# Minibinder edits against a hemerythrin HHE domain protein

The target is a hemerythrin HHE cation binding domain-containing protein from Burkholderiaceae.

Target sequence: MSLTTILKGEHQEIFRLLEACRDLGLTDAGRAKLKEAKALVMAHLAREDRSLYPQMQQHAVTKDLATSYASEMKGISQEVLTFFDSLERGKTGMDFARQMGAAIVHLRQRMTREEIRLYPAFDQHCA

Starting binder sequence: SEDEERLREAIRELREIAREESGGNEELADRFEEDLSLIVALLLDTGIDGGAWLENWSKNESEEASDPERAERLRELFGEVLELADRIAAARQ

Modelled complex:
């Protein structure tokens, strides 16, 4: 199983968990799903940092792309962690639903960029 | 309305560009369109601040576009989506 196949699978599981969290709301079950999603997001980002970006940075063809994506990920990682922390602190009612919907779209947009450009470049030049 | 029709058309044009950028990947193009439509709907219906996010999305897509002509078209279309969404939201108030 290739690295990018693993990474795409993690994308799908993250969204499954986030959608389950949104559906369950501010219940104990919903909060458990949120913790699960946070852990998977953190593990996913660490896998990219350890296994994806370093290999791409060793190749002239992919180096600039990987450096750009890795640089942006620092800021995105901080925003994502702050978001998860705020939800864990018991955001309420309509505010929670709005924030979860926005978070799902935000994360999916970034992951779509990765699947369109970043992961195919890795497969073509580094796999 | 005319604005709503144009908004849907602009979103479909953006989807097509995403399909071309992904080498014809229909699944990723559909996902791109779904996500764009959702953030626009959230902007229109709930007042979530989607404007700054759409501007950032436009920047990312245009900077990563495969050529300058496509980059300019992306900026035009995202700008149109923002303008139309703002007009539609204002009209609904």
């Amino acid at each position: 199983m290739s690295l990018t196949t693993i990474l795409k699978g993690e994308h799908q599981e993250i969204f499954r968990l986030l959608e389950a969290c949104r559906d369950l709301g501010l219940t104990d079950a919903g909060r458990a799903k949120l913790k699960e999603a946070k852990a998977l997001v953190m593990a996913h980002l660490a896998r990219e940092d350890r296994s994806l970006y370093p290999q791409m940075q060793q190749h002239a063809v992919t180096k600039d792309l990987a450096t750009s994506y890795a640089s942006e990920m620092k800021g995105i990682s901080q925003e994502v962690l702050t978001f998860f922390d705020s939800l864990e602190r018991g955001k309420t009612g309509m505010d929670f639903a709005r924030q979860m919907g926005a978070a799902i779209v935000h994360l999916r947009q970034r992951m779509t960029r990765e699947e369109i450009r970043l992961y195919p470049a890795f497969d073509q030049h580094c796999a | 309305s005319e604005d709503e029709e144009r908004l849907r058309e602009a979103i479909r044009e953006l989807r097509e560009i995403a399909r071309e950028e992904s080498g014809g990947n229909e699944e990723l193009a559909d996902r791109f369109e779904e996500d764009l439509s959702l953030i626009v709907a959230l902007l229109l219906d709930t007042g979530i601040d989607g404007g700054a996010w759409l501007e950032n999305w436009s920047k990312n897509e245009s900077e990563e576009a495969s050529d300058p002509e496509r980059a300019e078209r992306l900026r035009e279309l995202f700008g149109e989506v923002l303008e139309l969404a703002d007009r539609i939201a204002a009209a609904r108030q």

All structures and binding effects described here were predicted, and none were measured.

Mutant 1 combined L38->F and E61->L. On the binder's second helix, L38 had rested against the target's V105, and on its third, E61 had formed a salt bridge with the target's R117. The mutant ranked about level with the starting design, which was retained. F38 reached the target's G101 as well as V105, while L61 found no lasting partner. The larger nonpolar contact may have offset the lost charge pair.

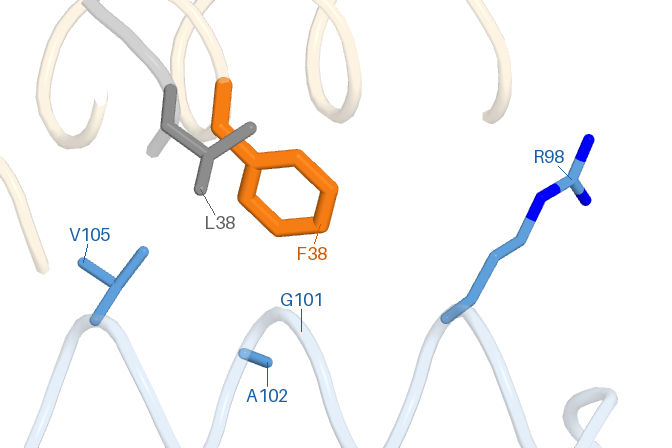
L38->F near the target's G101, A102 and V105, with the old side chain gray, the new one orange and target residues blue. Only one of the repeated predictions is pictured each time, with dashes for its possible hydrogen bonds; the description keeps to bonds found in a majority of the models.

Mutant 2 made R31->F and L42->I, both in the second helix. R31 had lain against the target's R108 and T112, hydrogen bonding to T112 and pairing with E115, while L42 had touched the target's A102. It scored far below the starting design and was dropped. No reliable binding arrangement emerged. Phenylalanine cannot make arginine's polar bonds, a plausible cause, although the altered branching at position 42 could also have mattered.

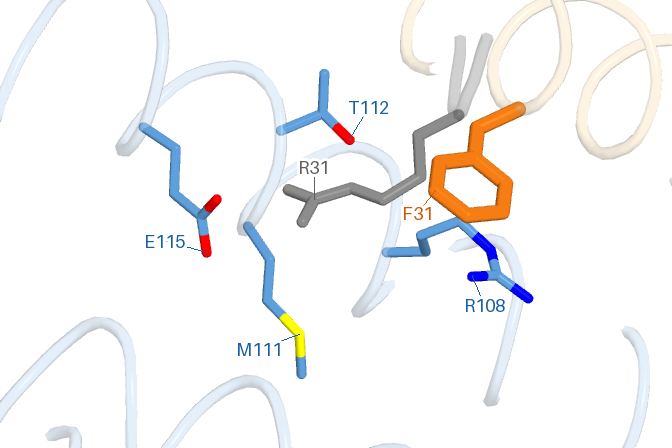
R31->F with the target's R108, T112 and E115.

Mutant 3 introduced T46->E in the second helix and N60->Q in the third. T46 had leaned on the target's R98, and N60 on its R113. The pair ranked better and became the best design so far. E46 added a salt bridge to R98, and Q60 hydrogen bonded to the target's E72 and R113. A complementary charge and a longer amide probably turned simple contacts into specific bonds, though their shares could not be separated.

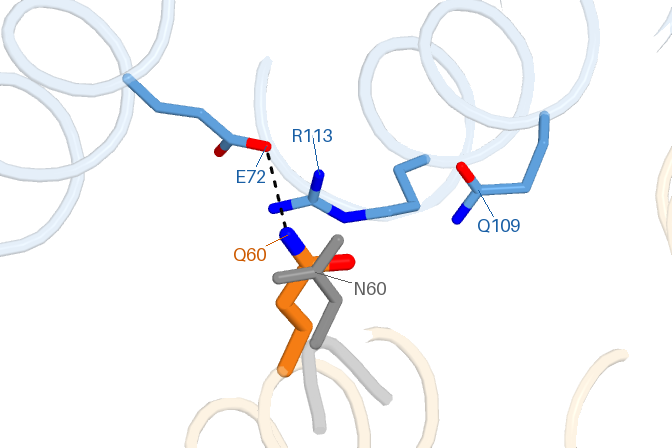
N60->Q with the target's E72, Q109 and R113.

Mutant 4 applied E61->L alone, replacing the glutamate that had paired with the target's R117. The edit was expected to hurt greatly and was discarded. The binder could no longer be placed with confidence, suggesting that the salt bridge mattered. Mutant 1 had tolerated the same edit, so its cost apparently depended on the rest of the binder, perhaps including F38.

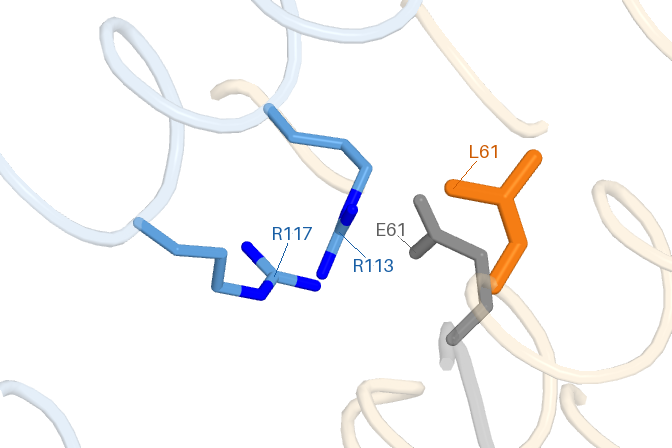
E61->L with the target's R113 and R117.

Mutant 5 joined I39->Q in the second helix with A65->Q in a loop. I39 had sat against the target's V105 and Q109, and A65 had only grazed its R117. The ranking hardly moved, and mutant 3 stayed in place. Q39 kept the V105 contact and hydrogen bonded to the target's H106, while Q65 remained peripheral. The binder's W53 lost touch with V105, and its E64 lost a backbone hydrogen bond with R117, so gains and losses may have cancelled.

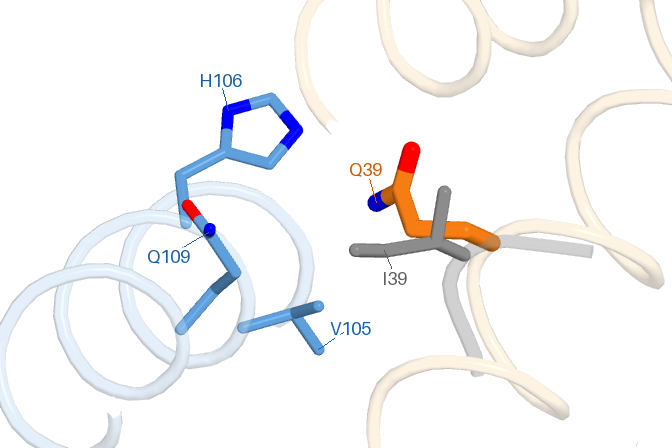
I39->Q with the target's V105, H106 and Q109.

Mutant 6 changed the third helix with Q60->R and E64->D. Q60 had bonded to the target's E72 and R113. E64 had touched the target's L65, hydrogen bonded to Y69 and formed salt bridges with R113 and R117. This mutant ranked far worse than the best design so far and was set aside, with no dependable model of the complex. Arginine may have been repelled by R113, or aspartate may have been too short to reach glutamate's partners.

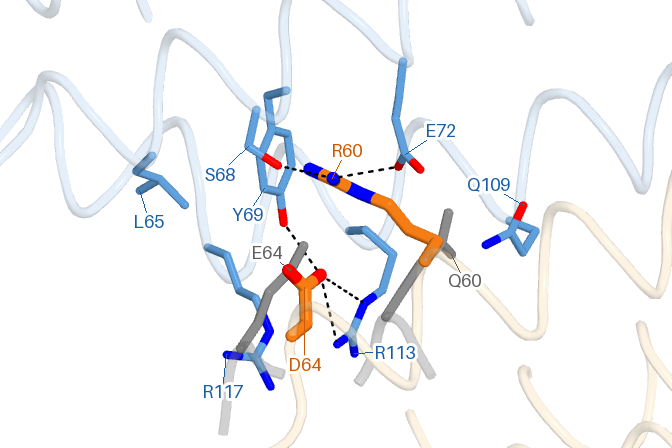
Q60->R and E64->D with the target's Y69, E72, R113 and R117.

Mutant 7 carried S22->A in the first helix and L38->M in the second. S22 had contacted the target's I116, and L38 its V105. It scored above mutant 3, and both edits were kept. The partners were unchanged, so the contacts alone did not explain the gain. Alanine favors helices and may have suited the nonpolar I116, while flexible methionine may have fitted V105 more closely.

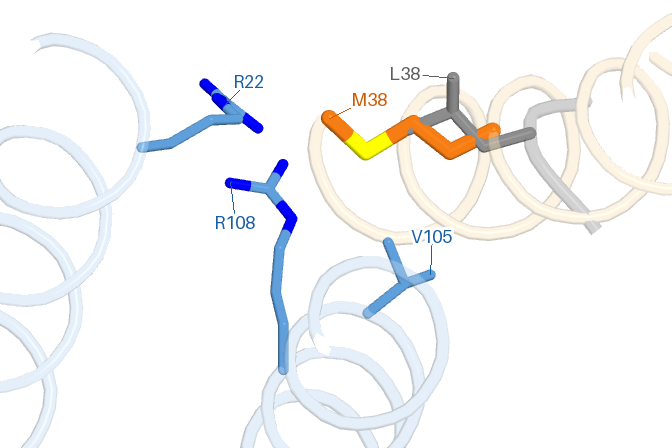
L38->M with the target's R22, V105 and R108.

Mutant 8 had one edit, D35->N, in the second helix. D35 had rested on the target's R108 and Q109, with a salt bridge to R108 and a hydrogen bond to T112. The edit was expected to help and was carried forward. N35 gave up the salt bridge but kept the T112 bond and hydrogen bonded to R108, including its backbone. An amide can donate hydrogen bonds as well as accept them, which probably suited this spot better than a negative charge.

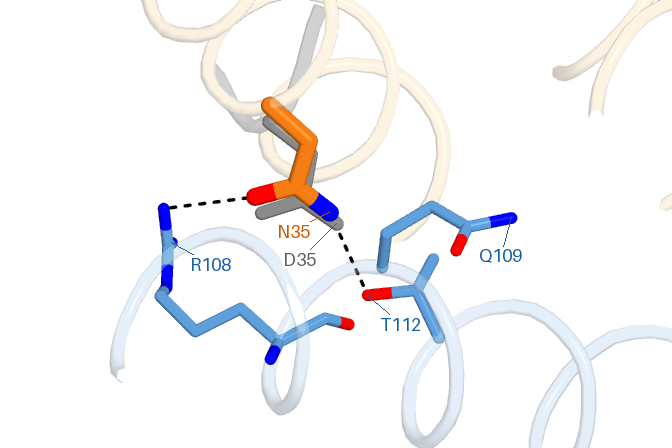
D35->N with the target's R108, Q109 and T112.

Mutant 9 brought together R31->Q, E34->A and D45->Y, all in the second helix. R31 had bonded to the target's T112 and E115, E34 had paired with its R108, and D45 had had no consistent partner. The mutant ranked worse than the best design so far and was not kept. Q31 and A34 only brushed their former partners, Y45 gained nothing, and the binder's N35 lost a hydrogen bond to R108. The combined loss of polar bonds was the likely cost.

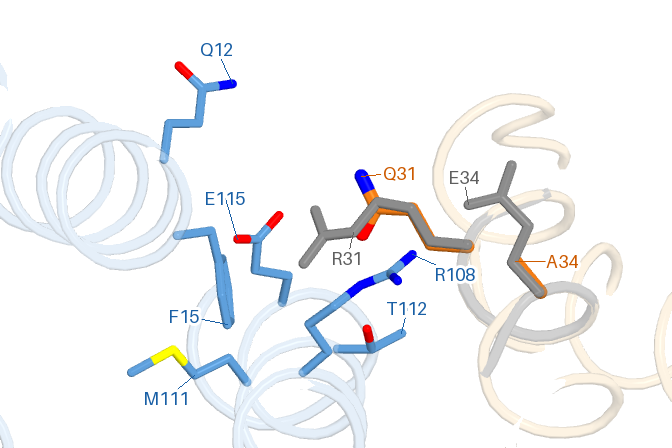
R31->Q and E34->A with the target's R108, T112 and E115.

Mutant 10 paired R31->Q with W53->F. R31 had engaged the target's T112 and E115, and W53, in the third helix, had covered its V105 and H106. The result scored far below mutant 8, which remained the best design so far. Q31 hydrogen bonded to T112 but lacked the salt bridge, and F53 touched the target's H106 and Q109 rather than V105. The missing charge pair may have contributed, but neither edit was isolated.

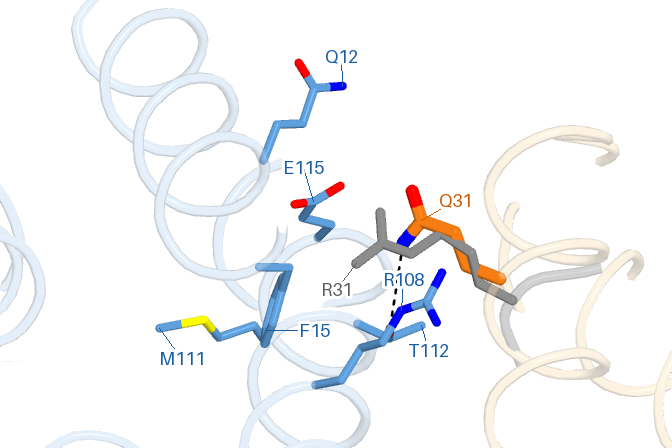
R31->Q with the target's R108, T112 and E115.

Mutant 11 tested R31->H alone, at the arginine that had bonded to the target's T112 and E115 despite the like charge of R108 nearby. It ranked far worse and was discarded. The model gave no trustworthy placement for the binder. Histidine is shorter and mostly neutral, so it probably could not replace arginine's reach toward E115.

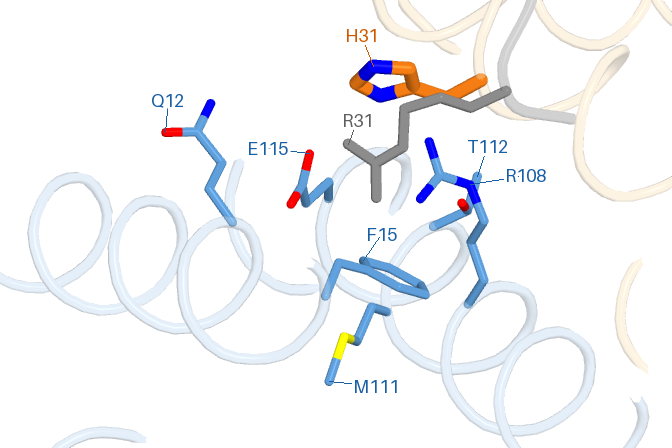
R31->H with the target's R108, T112 and E115.

Mutant 12 made the single edit E46->S, where glutamate had lain against the target's R98 and formed a salt bridge. The change was expected to hurt badly, so E46 stayed. S46 still touched R98 and made a backbone hydrogen bond with it, but the charge pair was gone. The binder's R31 also lost its bond to the target's T112. The E46 salt bridge therefore seemed to be an important anchor.

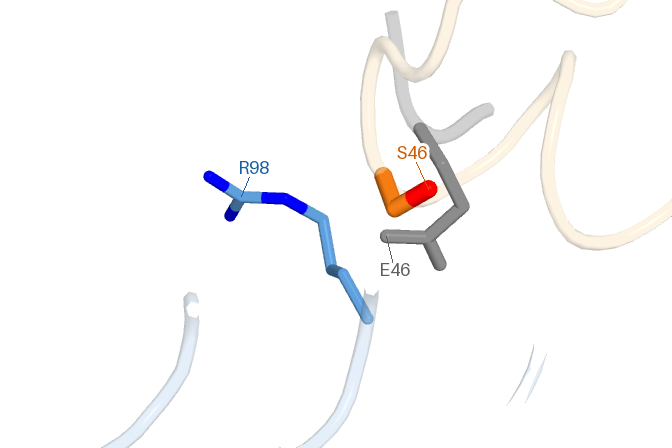
E46->S with the target's R98.

Mutant 13 combined E27->K and R31->A in the second helix with I48->E in a loop. E27 had skimmed the target's Q12, R31 had bonded to its T112 and E115, and I48 had rested on its R98. The mutant fell far below the best design so far and was dropped. A31 only grazed T112, neither K27 nor E48 held a contact, and the binder's N35 lost a hydrogen bond to the target's R108. Losing R31's bonds and I48's packing could both have contributed.

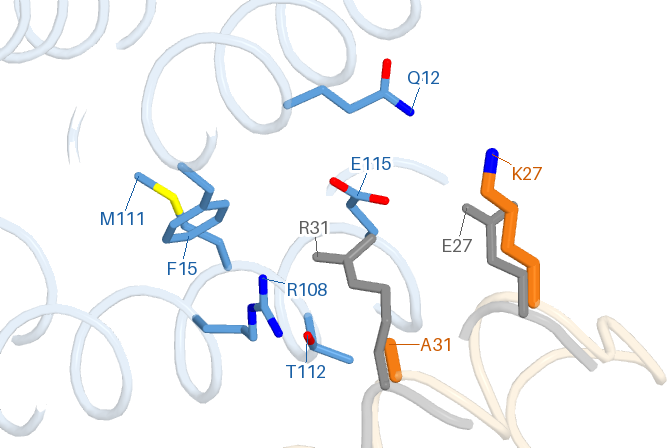
E27->K and R31->A with the target's Q12, T112 and E115.

Mutant 14 made E34->A, I39->A and W53->F. E34 had paired with the target's R108, I39 had touched its V105, and W53 had covered its V105 and H106. It ranked better than mutant 8 and took its place. Both alanines made only faint contact, F53 lay against the target's H106 and Q109, and the binder's N35 gained a hydrogen bond to Q109. Smaller side chains may have let the helices settle differently. E34->A and W53->F had each appeared in poorer mutants alongside R31->Q, which cast some suspicion on that edit.

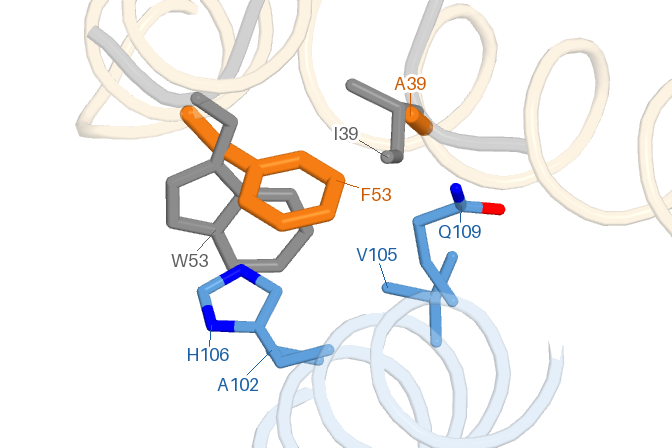
I39->A and W53->F with the target's V105, H106 and Q109.

Mutant 15 coupled R31->Q with G50->L in the third helix. R31 had touched the target's T112 and paired with E115, while G50 had made no regular contact. It scored about the same as mutant 14, which was retained. Q31 hydrogen bonded to T112, and L50 brushed the target's H106. The binder's M38 gained contacts with the target's G101 and I104, while its L42 lost contact with A102. This rearrangement may have compensated for the salt bridge, so R31 was not indispensable in every setting.

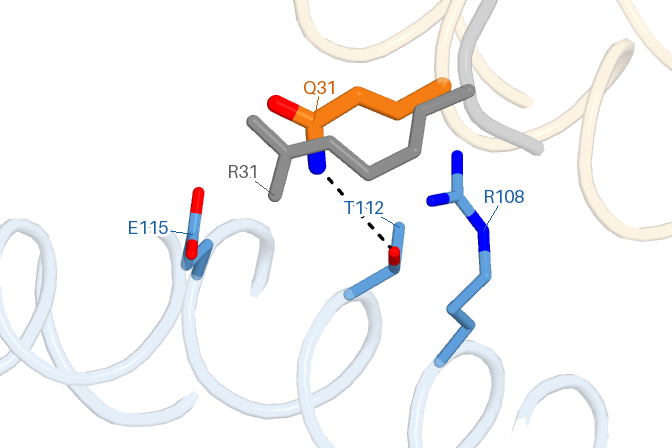
R31->Q with the target's R108, T112 and E115.

Mutant 16 carried R31->F, N35->R and F53->L. R31 had paired with the target's E115, N35 had hydrogen bonded to its R108, Q109 and T112, and F53 had lain on its H106 and Q109. The combination ranked far worse and was rejected, and how it would sit on the target was uncertain. A bulky positive residue beside R108 was one likely problem, along with the loss of the salt bridge and of the ring at position 53.

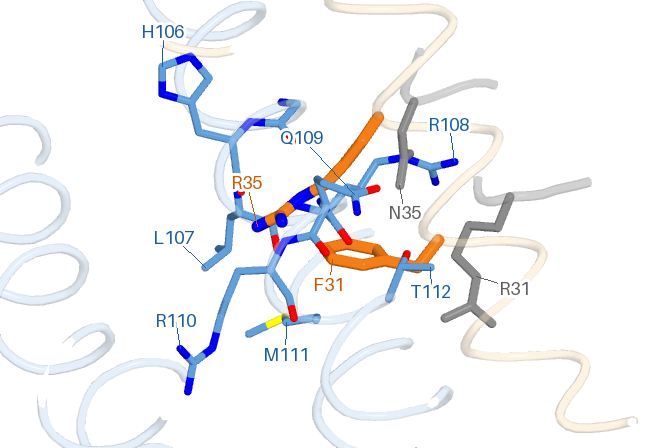
R31->F and N35->R, laid onto the earlier design's pose, with the target's R108, Q109 and T112.

Mutant 17 introduced N35->D, E61->Q and E64->L. N35 had bonded to the target's R108, Q109 and T112, E61 to its R117, and E64 to its Y69, R113 and R117. These edits were expected to hurt greatly and were not adopted. D35 kept only the hydrogen bond to T112, Q61 bonded to Q109 instead, and L64 touched the target's I116. The binder's E21 also lost its salt bridge to R117. Stripping the acids from these arginines probably added to the cost of reversing mutant 8.

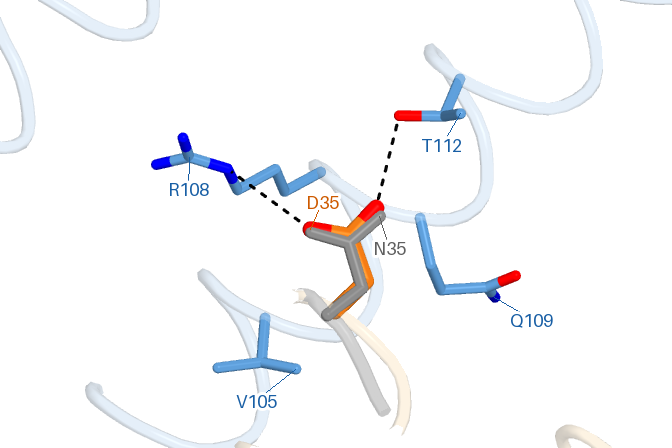
N35->D with the target's R108, Q109 and T112.

The best design overall was mutant 14, which ranked far better than the start and had a confidently predicted interface. It carried S22->A, E34->A, D35->N, L38->M, I39->A, T46->E, W53->F and N60->Q.

Final binder sequence: SEDEERLREAIRELREIAREEAGGNEELADRFEANLSMAVALLLDEGIDGGAFLENWSKQESEEASDPERAERLRELFGEVLELADRIAAARQ

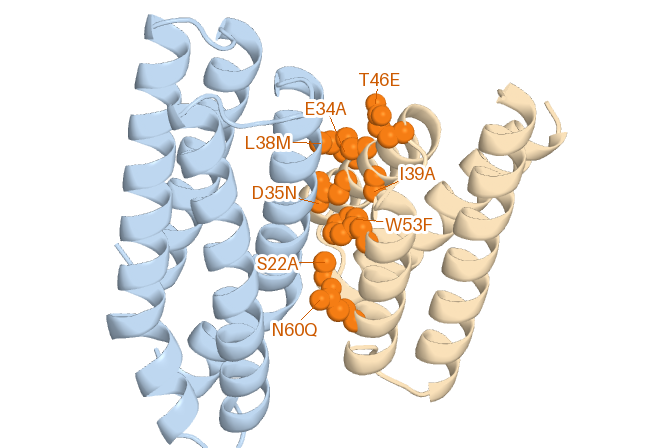
The final complex, with the target pale blue, the binder pale orange and side chains that differ from the start as orange spheres.

The predictions favored a binder that met the target's charged residues with long, complementary side chains. Glutamate at binder position 46 paired with the target's R98, and glutamates at 21, 61 and 64 gathered around its R117, with E64 also reaching Y69 and R113. Arginine at 31 was the safest partner for the target's E115. Neutral amides were favored where several hydrogen bonds were available: asparagine at 35 for the target's R108, Q109 and T112, and glutamine at 60 for its E72 and R113.

The remaining contacts were mainly made by nonpolar side chains. The binder's A22 and L28 met the target's I116, M38 and L42 met its V105, and aromatic rings at 53 and 57 lay against its H106 and Q109. Alanine was enough at 34 and 39 when accompanied by F53. The clearest single edits to avoid were serine at 46, histidine at 31, leucine at 61 and a return to aspartate at 35. Arginine at 35 or 60, and shortening or neutralizing E64, were also disfavored, although those edits were seen only in combinations.